Side-chain changes in an antibody Fv modelled against a bacterial lipoyl-binding domain

The target was a bacterial lipoyl-binding domain-containing protein, possibly a single domain of it: MRHPITYEQTGGEGGDAAVAEWLVKVGDEVSQGQAVVEVDVDKVITEIAAPETGLLVQIDIEVDEPVLPGQVLGYIESEN

The starting binder was an antibody Fv: VH: EVQLVESGGGLVQPGGSLRLSCAASGFDSPIREYHWVRQAPGKGLEWVASIWVRFGMTYYADSVKGRFTISADTSKNTAYLQMNSLRAEDTAVYYCARPNPEEGSPRNFLYWGQGTLVTVSS VL: DIQMTQSPSSLSASVGDRVTITCRASQSIGNSAAWYQQKPGKAPKLLIYSRRNLQSGVPSRFSGSRSGTDFTLTISSLQPEDFATYYCQQDHSFVYTFGQGTKVEIK

Predicted structure:
Amino acid sequence: MRHPITYEQTGGEGGDAAVAEWLVKVGDEVSQGQAVVEVDVDKVITEIAAPETGLLVQIDIEVDEPVLPGQVLGYIESEN
Amino acid sequence: EVQLVESGGGLVQPGGSLRLSCAASGFDSPIREYHWVRQAPGKGLEWVASIWVRFGMTYYADSVKGRFTISADTSKNTAYLQMNSLRAEDTAVYYCARPNPEEGSPRNFLYWGQGTLVTVSS
Amino acid sequence: DIQMTQSPSSLSASVGDRVTITCRASQSIGNSAAWYQQKPGKAPKLLIYSRRNLQSGVPSRFSGSRSGTDFTLTISSLQPEDFATYYCQQDHSFVYTFGQGTKVEIK
């Protein structure tokens, strides 16, 4: 079952956002709640956590690419 | 000494079956993932299948999906590739491979076996 | 599936030459490209990962770079042991794909 890793801009309005760093790679095992990607929102780094335990299978937004609110950054696949 | 050793290759007729093994040794921790990559004579590399043992997840190239099954026996540190309905285009050297198991390391294939030859011909 | 189109398919070069091999991804893969070296009868050897990082033990004459979806392997001064076939690989998503290979031959 694939679970999207989603950028949610809930802490404020109006900053430019971009992926600053992926902390994990495709093929890495991740745990629910583990930080997997950092997004730079108007020079402030926000960590985004894995929504489920599983395997990172896809990255959709690469480092330095812009991110819009609600946009899917990548996918985790779980057996559960 | 870390090693991956493939076995089980041989000559088989079209429509036949073979089971390949990849025995892993010398690694400090349980093997979490195995990959099969094949290379037809005089041709390039083709990824075939992968297994993540902890989650029981398997992935296949479209060219083998439905015909090949990857599995693992963690008690033996061994992966298997069951190949059914073999075709001439499956003729290749089959490599077992895996990434560096260290945390934070790249997931590219650092460790490779010597390969085992599968020949499918009538 | 992400396709990796590698060029040239072969080249001839002399010891000391600068050699450049290119791989183009069919879509954005960020920095998720690797390079392998393979000699006849041997398994591939990882050279470069994440577009430019040298694997431990790989000489500094090897370098990698990216421009958009174009990835380049450069050997700054070719040595006798560098005559081999080179493959790029994408590891951006599953269904890993390799380029078709570039054979580097002695001139």

Numbering is sequential along each chain, with H: and L: marking the binder's heavy and light chains and target residues left unprefixed. All structures and outcomes were computed, so each ranking reflects a predicted interface and no experiment. Each step was compared with the reference, the best design up to that point.

The site combined a hydrophobic patch, formed by V26, L55, V57 and I59, with K25 and several acidic residues. In CDR-H2, H:W52 lay against G27 and L55, H:R54 formed a salt bridge with E29, and H:F55, H:M57 and H:Y59 covered E29, G54, L55, E77 and S78 between them. H:R107 of CDR-H3 paired with D28. The light chain reached the hydrophobic patch and E62 through CDR-L3, and E65 through CDR-L1.

The first step, L:F94L, replaced a CDR-L3 phenylalanine that rested on V26, G27, L55 and V57. The variant ranked far better and became the reference. Leucine kept all these contacts except G27, although L:S28 lost its hydrogen bond to E65 and L:H92 let go of I59. A branched aliphatic side chain probably fitted the patch more comfortably than a broad ring.

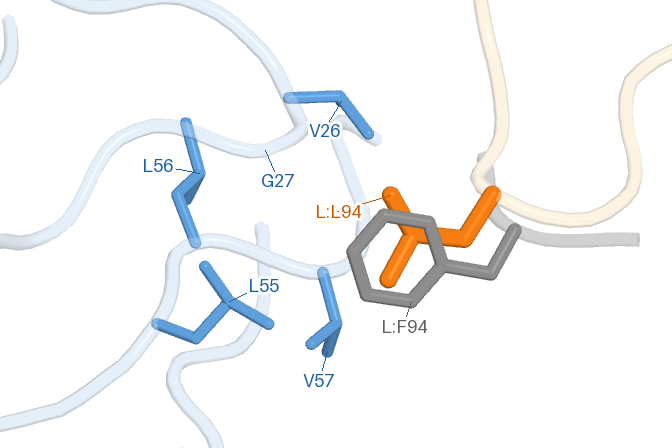
L:F94L beside V26, G27, L55 and V57, with the old side chain in gray, the new one in orange and target residues in blue. Throughout, dashed lines are the polar contacts of just the one model drawn; the discussion ignores those that don't recur across predictions.

Next, L:I29R put arginine in place of a CDR-L1 isoleucine that only grazed E62. This ranked worse. Arginine formed a salt bridge with D60 and CDR-L3 gained backbone hydrogen bonds to V57 and I59, while H:S105 lost its bond to K25. The contacts did not explain the decline, though isoleucine may have supported the loop from within.

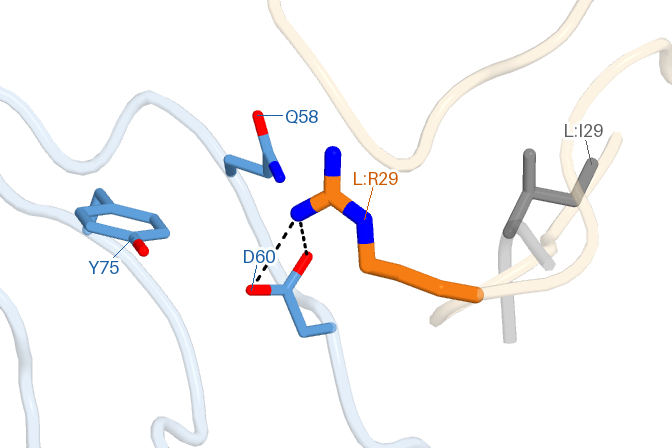
L:I29R near Q58, D60 and Y75, with the old binder laid onto the new pose.

The third step paired H:F55Y, at a ring touching E29, T53 and G54, with H:G104P, at a CDR-H3 glycine in faint contact with K25. The pair ranked worse. Tyrosine lay against T53 and E79, proline made no lasting contact, and H:R107 left K25. Proline may have constrained the loop, but the two effects could not be separated.

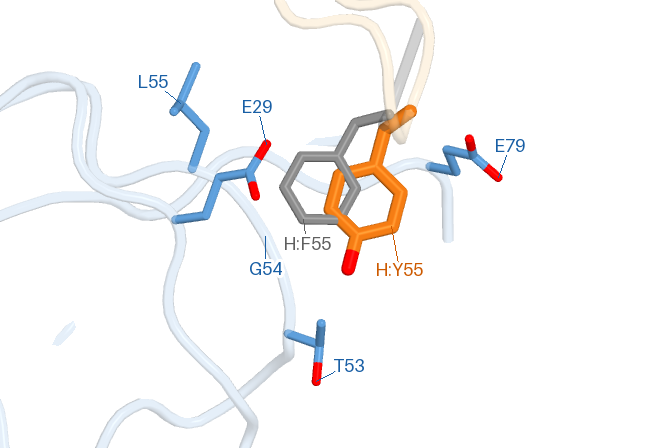
H:F55Y with E29, T53, G54, L55 and E79.

H:G104P was then combined with L:L94E, at the leucine resting on V26, L55 and V57. The result ranked far worse, and the binder could not be placed reliably. Burying a carboxylate against hydrophobic side chains is costly and was a plausible cause, although proline may have contributed.

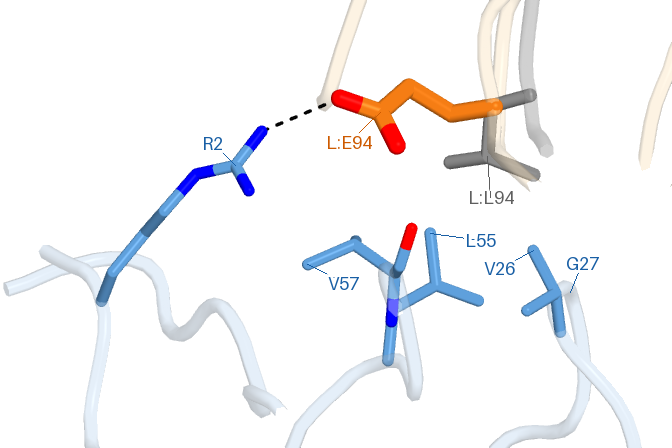
L:L94E among V26, G27, L55 and V57.

The fifth step made H:Y59P, L:I29L and L:S93Y. H:Y59 had touched L55 and hydrogen-bonded to E77, whereas L:I29 and L:S93 merely brushed E62 and V26, respectively. This variant ranked far worse, again without a trustworthy binding arrangement. Proline removed both the ring and a backbone amide hydrogen, which could have disturbed the CDR-H2 region, but no change was isolated.

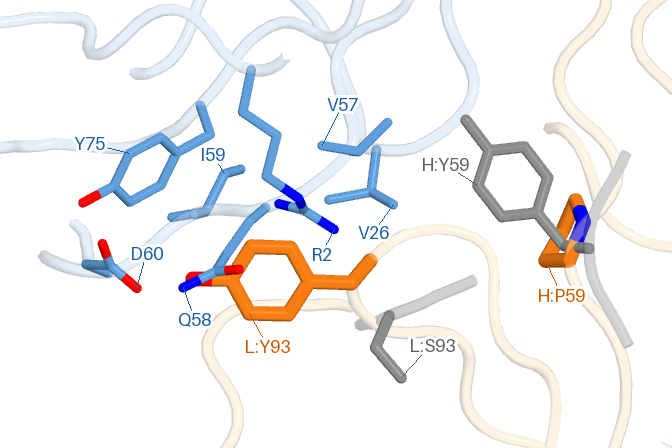
L:S93Y and H:Y59P with V26, V57, Q58 and I59, the variant laid onto the earlier design's pose.

L:D91N neutralized a CDR-L3 aspartate that made marginal contact with V26. It ranked worse. Asparagine touched V26 just as lightly and L:H92 regained a hydrogen bond to I59, but H:S105 and H:R107 both lost K25. The negative charge may have helped to organize the loops around that lysine.

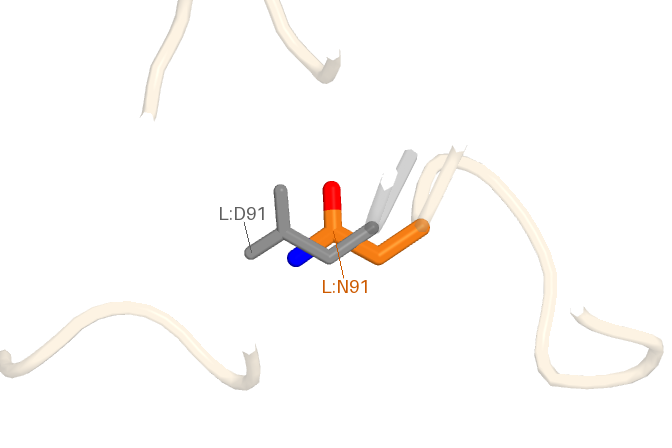
L:D91N, with no target residue near enough to be drawn.

The seventh step combined H:F55Y, at the ring on E29, T53 and G54, with H:Y34I in CDR-H1 and H:P101D in CDR-H3, where neither old residue consistently met the target. The design ranked better, and all three changes entered the reference. Tyrosine now hydrogen-bonded to E29 and spread over G54, L55, S78 and E79. H:R54 gained a salt bridge with E79, while H:W52 lost its bond to G27. A hydroxyl-bearing ring seemed suited to this acidic edge, yet it had sat differently in the third step, so H:I34 and H:D101, though still out of contact, may have mattered indirectly.

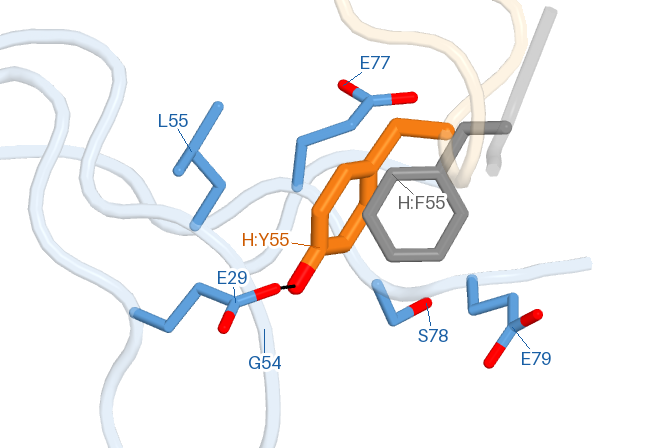
H:F55Y with E29, G54, L55, S78 and E79, the old binder laid onto the new pose.

L:L94A shortened the leucine, which by now lay against V26 and V57. On its own, this change ranked far worse and left the placement of the binder uncertain. A methyl group was presumably too small to cover the patch.

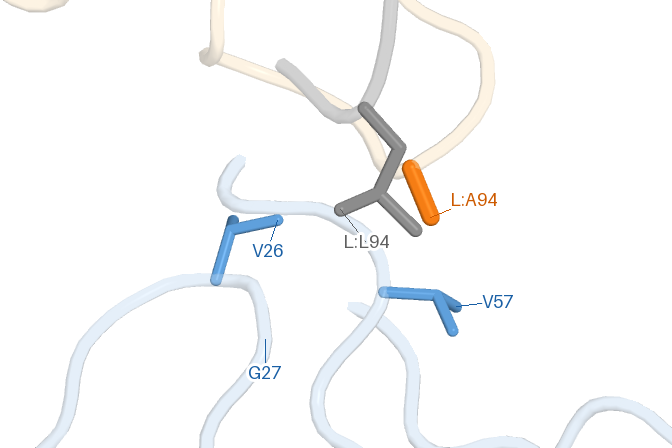
L:L94A facing V26, G27 and V57.

The ninth step comprised L:G30Y, at a glycine skimming E62, L:S32N, at a serine hydrogen-bonded to K25, and L:L94F, at the leucine on V26 and V57. It ranked far worse. Tyrosine hydrogen-bonded to E62 and the V63 backbone, but L:H92 lost E62, and asparagine touched K25 without bonding to it. Phenylalanine recovered its original contacts. The first step suggested that this ring accounted for part of the decline, and tyrosine may also have displaced the histidine.

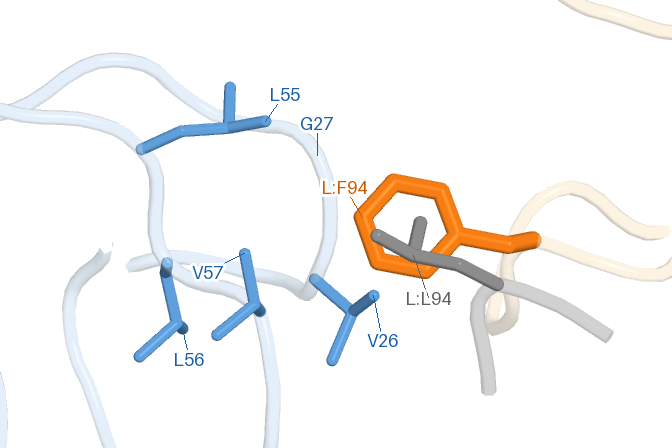
L:L94F against V26, G27, L55 and V57.

H:R32Y, L:G30V and L:S50A followed, at residues in slight contact with E29, E62 and K25, respectively. Together they ranked far worse. Tyrosine and alanine made no persistent contact, and valine remained at the fringe of E62. Despite new backbone bonds elsewhere, L:S32 lost its hydrogen bond to K25 and L:H92 no longer lay against E62. Lost positive charge or a distorted CDR-L1 could each have been responsible.

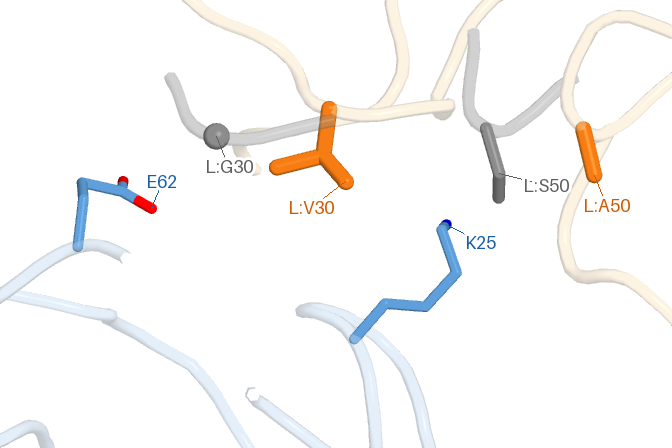
L:G30V and L:S50A near E62 and K25.

The eleventh step made H:R54F and H:Y55K, replacing the arginine that bridged E29 and E79 and the tyrosine that bonded to E29 and covered its surroundings. The variant ranked far worse. Phenylalanine did not engage the target, and lysine touched E29 and E79 without forming a salt bridge. Moving the positive charge along by one position apparently could not replace the original pair.

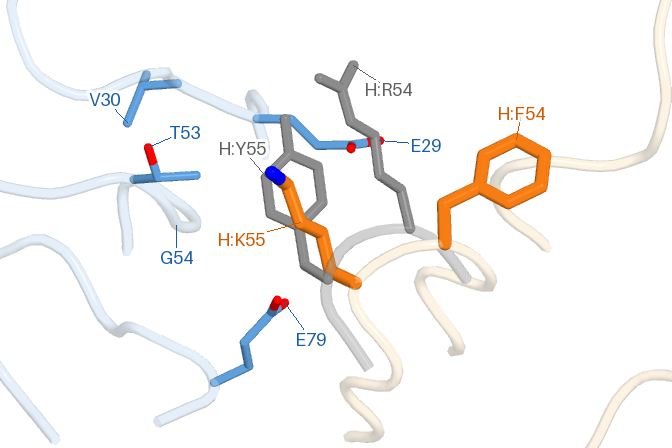
H:R54F and H:Y55K near E29, G54 and E79, with the old binder laid onto the new pose.

L:G30K placed lysine at the glycine bordering E62. The outcome was a far worse ranking. Lysine contacted E62 and formed a salt bridge with E65, but the binder shifted, breaking the links from H:R54 to E79 and from the H:Y55 hydroxyl to E29. Since tyrosine and valine had also appeared in poorer designs, the position may have required the small size or backbone freedom of glycine.

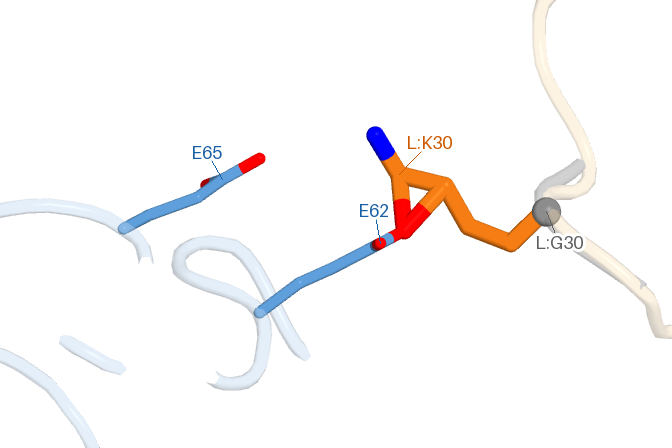
L:G30K with E62 and E65, the old binder laid onto the new pose.

The thirteenth step joined H:G56R, at a glycine with no regular target contact, to H:M57L, at a methionine touching L55, V57 and E77. This ranked better, and both changes were carried forward. Arginine made no sustained contact and leucine retained only E77, so the contacts offered no explanation. Added positive charge near an acidic surface may have helped, but neither change was tested alone.

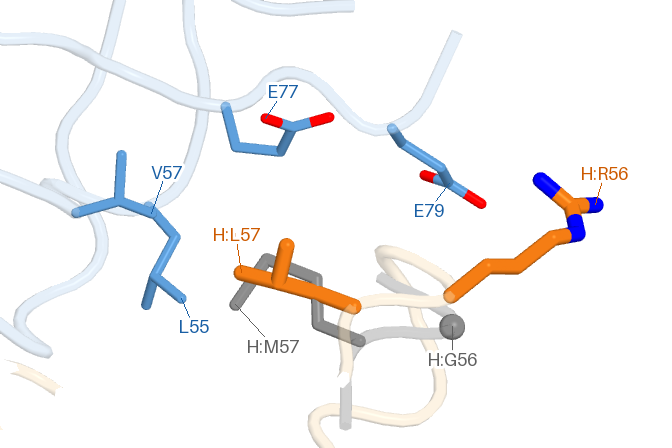
H:G56R and H:M57L near L55, V57, E77 and E79.

H:P106L and L:H92Y came next. The CDR-H3 proline had no stable contact, while the histidine touched I59 and hydrogen-bonded to E62. The ranking was about the same, and the reference was kept. Tyrosine reproduced the histidine's contacts, leucine met G27 and bonded to K25 through its backbone, and L:D91 paired with K25. These gains may have been offset by H:R107 leaving G27 and L:S32 leaving K25.

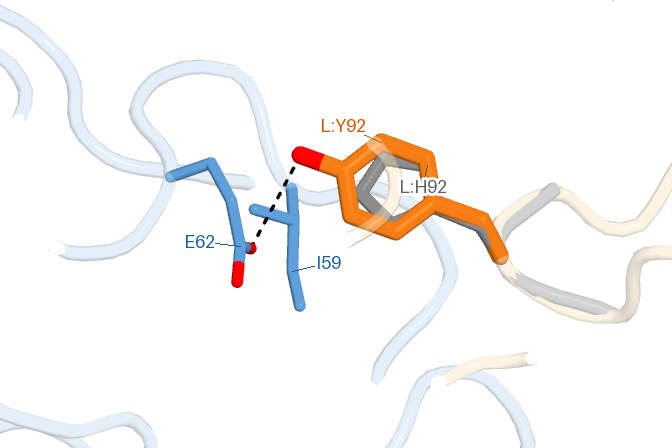
L:H92Y beside I59 and E62.

The fifteenth step combined H:G104P and H:P106L, both at residues then clear of the target, with L:S93T, at the serine brushing V26. It ranked worse. The new residues added no contacts, and H:Y55 lost one with E77. An altered CDR-H3 conformation was a possible cause.

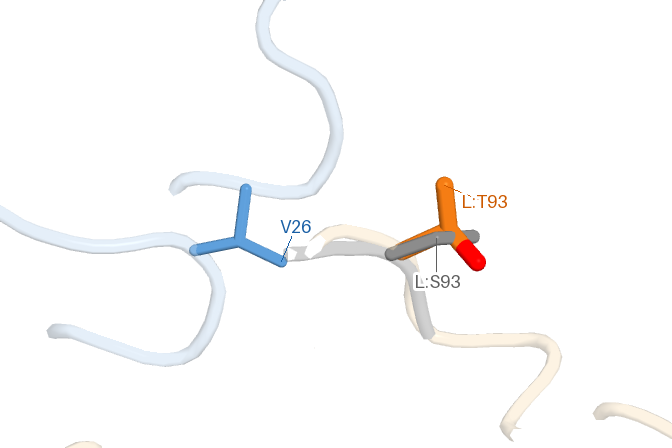
L:S93T next to V26.

L:H92Y was then tried alone, replacing the histidine on I59 and E62. The ranking was essentially unchanged, and histidine stayed. Tyrosine touched both residues without the hydrogen bond to E62, which instead bonded to the L:G30 backbone. Either polar ring therefore seemed acceptable.

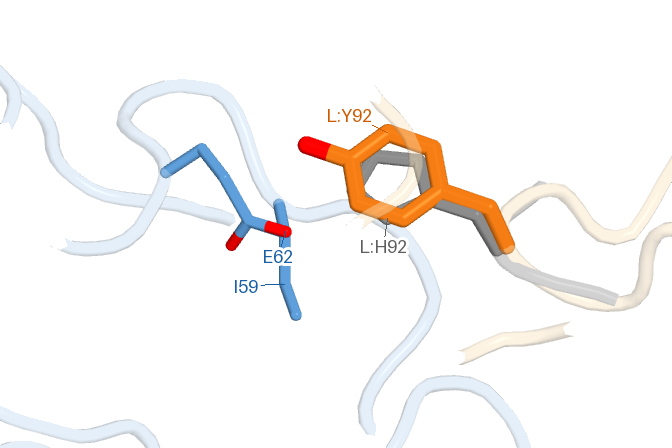
L:H92Y with I59 and E62.

In the seventeenth step, L:H92Y, at the same contact with I59 and E62, accompanied H:G104P and H:N108I, at CDR-H3 residues that did not hold the target. The combination ranked worse. Tyrosine kept the histidine's contacts, proline grazed D28 and isoleucine stayed clear. H:R107 lost G27, and H:E103 approached the like-charged E29. As L:H92Y alone had been neutral, the CDR-H3 changes were the likelier cause.

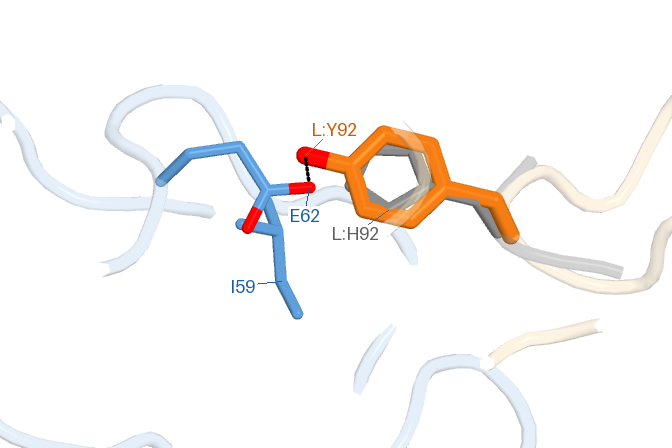
L:H92Y set against I59 and E62.

The eighteenth step made H:R56Y, at an arginine without a direct partner, and L:S93R, at the serine close to V26. It ranked worse. Tyrosine found no partner either, and the new arginine hydrogen-bonded to the I59 backbone, while L:S32 lost K25 and L:H92 no longer rested on E62. Crowding in CDR-L3 or the loss of charge from CDR-H2 might have outweighed the new bond.

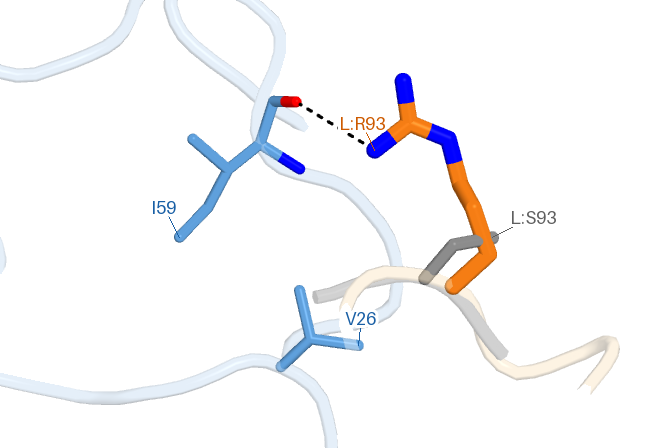
L:S93R near V26 and I59.

The best design overall was that of the thirteenth step, carrying H:Y34I, H:F55Y, H:G56R, H:M57L, H:P101D and L:F94L. It ranked far better than the start, and its interface was predicted with confidence.

Its sequences were: VH: EVQLVESGGGLVQPGGSLRLSCAASGFDSPIREIHWVRQAPGKGLEWVASIWVRYRLTYYADSVKGRFTISADTSKNTAYLQMNSLRAEDTAVYYCARPNDEEGSPRNFLYWGQGTLVTVSS VL: DIQMTQSPSSLSASVGDRVTITCRASQSIGNSAAWYQQKPGKAPKLLIYSRRNLQSGVPSRFSGSRSGTDFTLTISSLQPEDFATYYCQQDHSLVYTFGQGTKVEIK

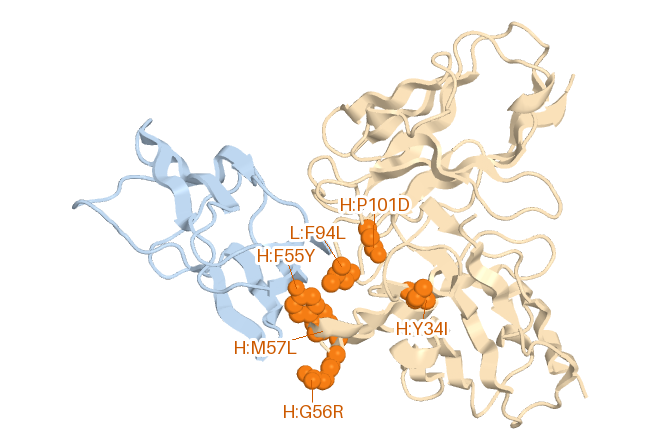
The whole final complex, with the target in pale blue, the binder in pale orange and the side chains that differ from the start as orange spheres.

For this target, the predictions favored a medium-sized aliphatic side chain at L:94 over V26 and V57, where leucine outranked both phenylalanine and alanine. At the acidic edge around E29 and E79, they favored arginine at H:54 beside tyrosine at H:55, although support for both came from combined changes. The interface was completed by H:W52 on L55, H:L57 on E77, H:R107 on G27, a hydrogen bond from L:S32 to K25, and histidine or tyrosine at L:92 against I59 and E62.

The predictions also favored keeping L:I29, L:G30 and L:D91, despite their slight contacts. Proline at H:104, proline at H:59 and glutamate at L:94 appeared only in designs that ranked worse, though never alone. New salt bridges from CDR-L1 to D60 or E65 came with poorer rankings, so an added charge pair was best judged by what happened to the rest of the modelled interface.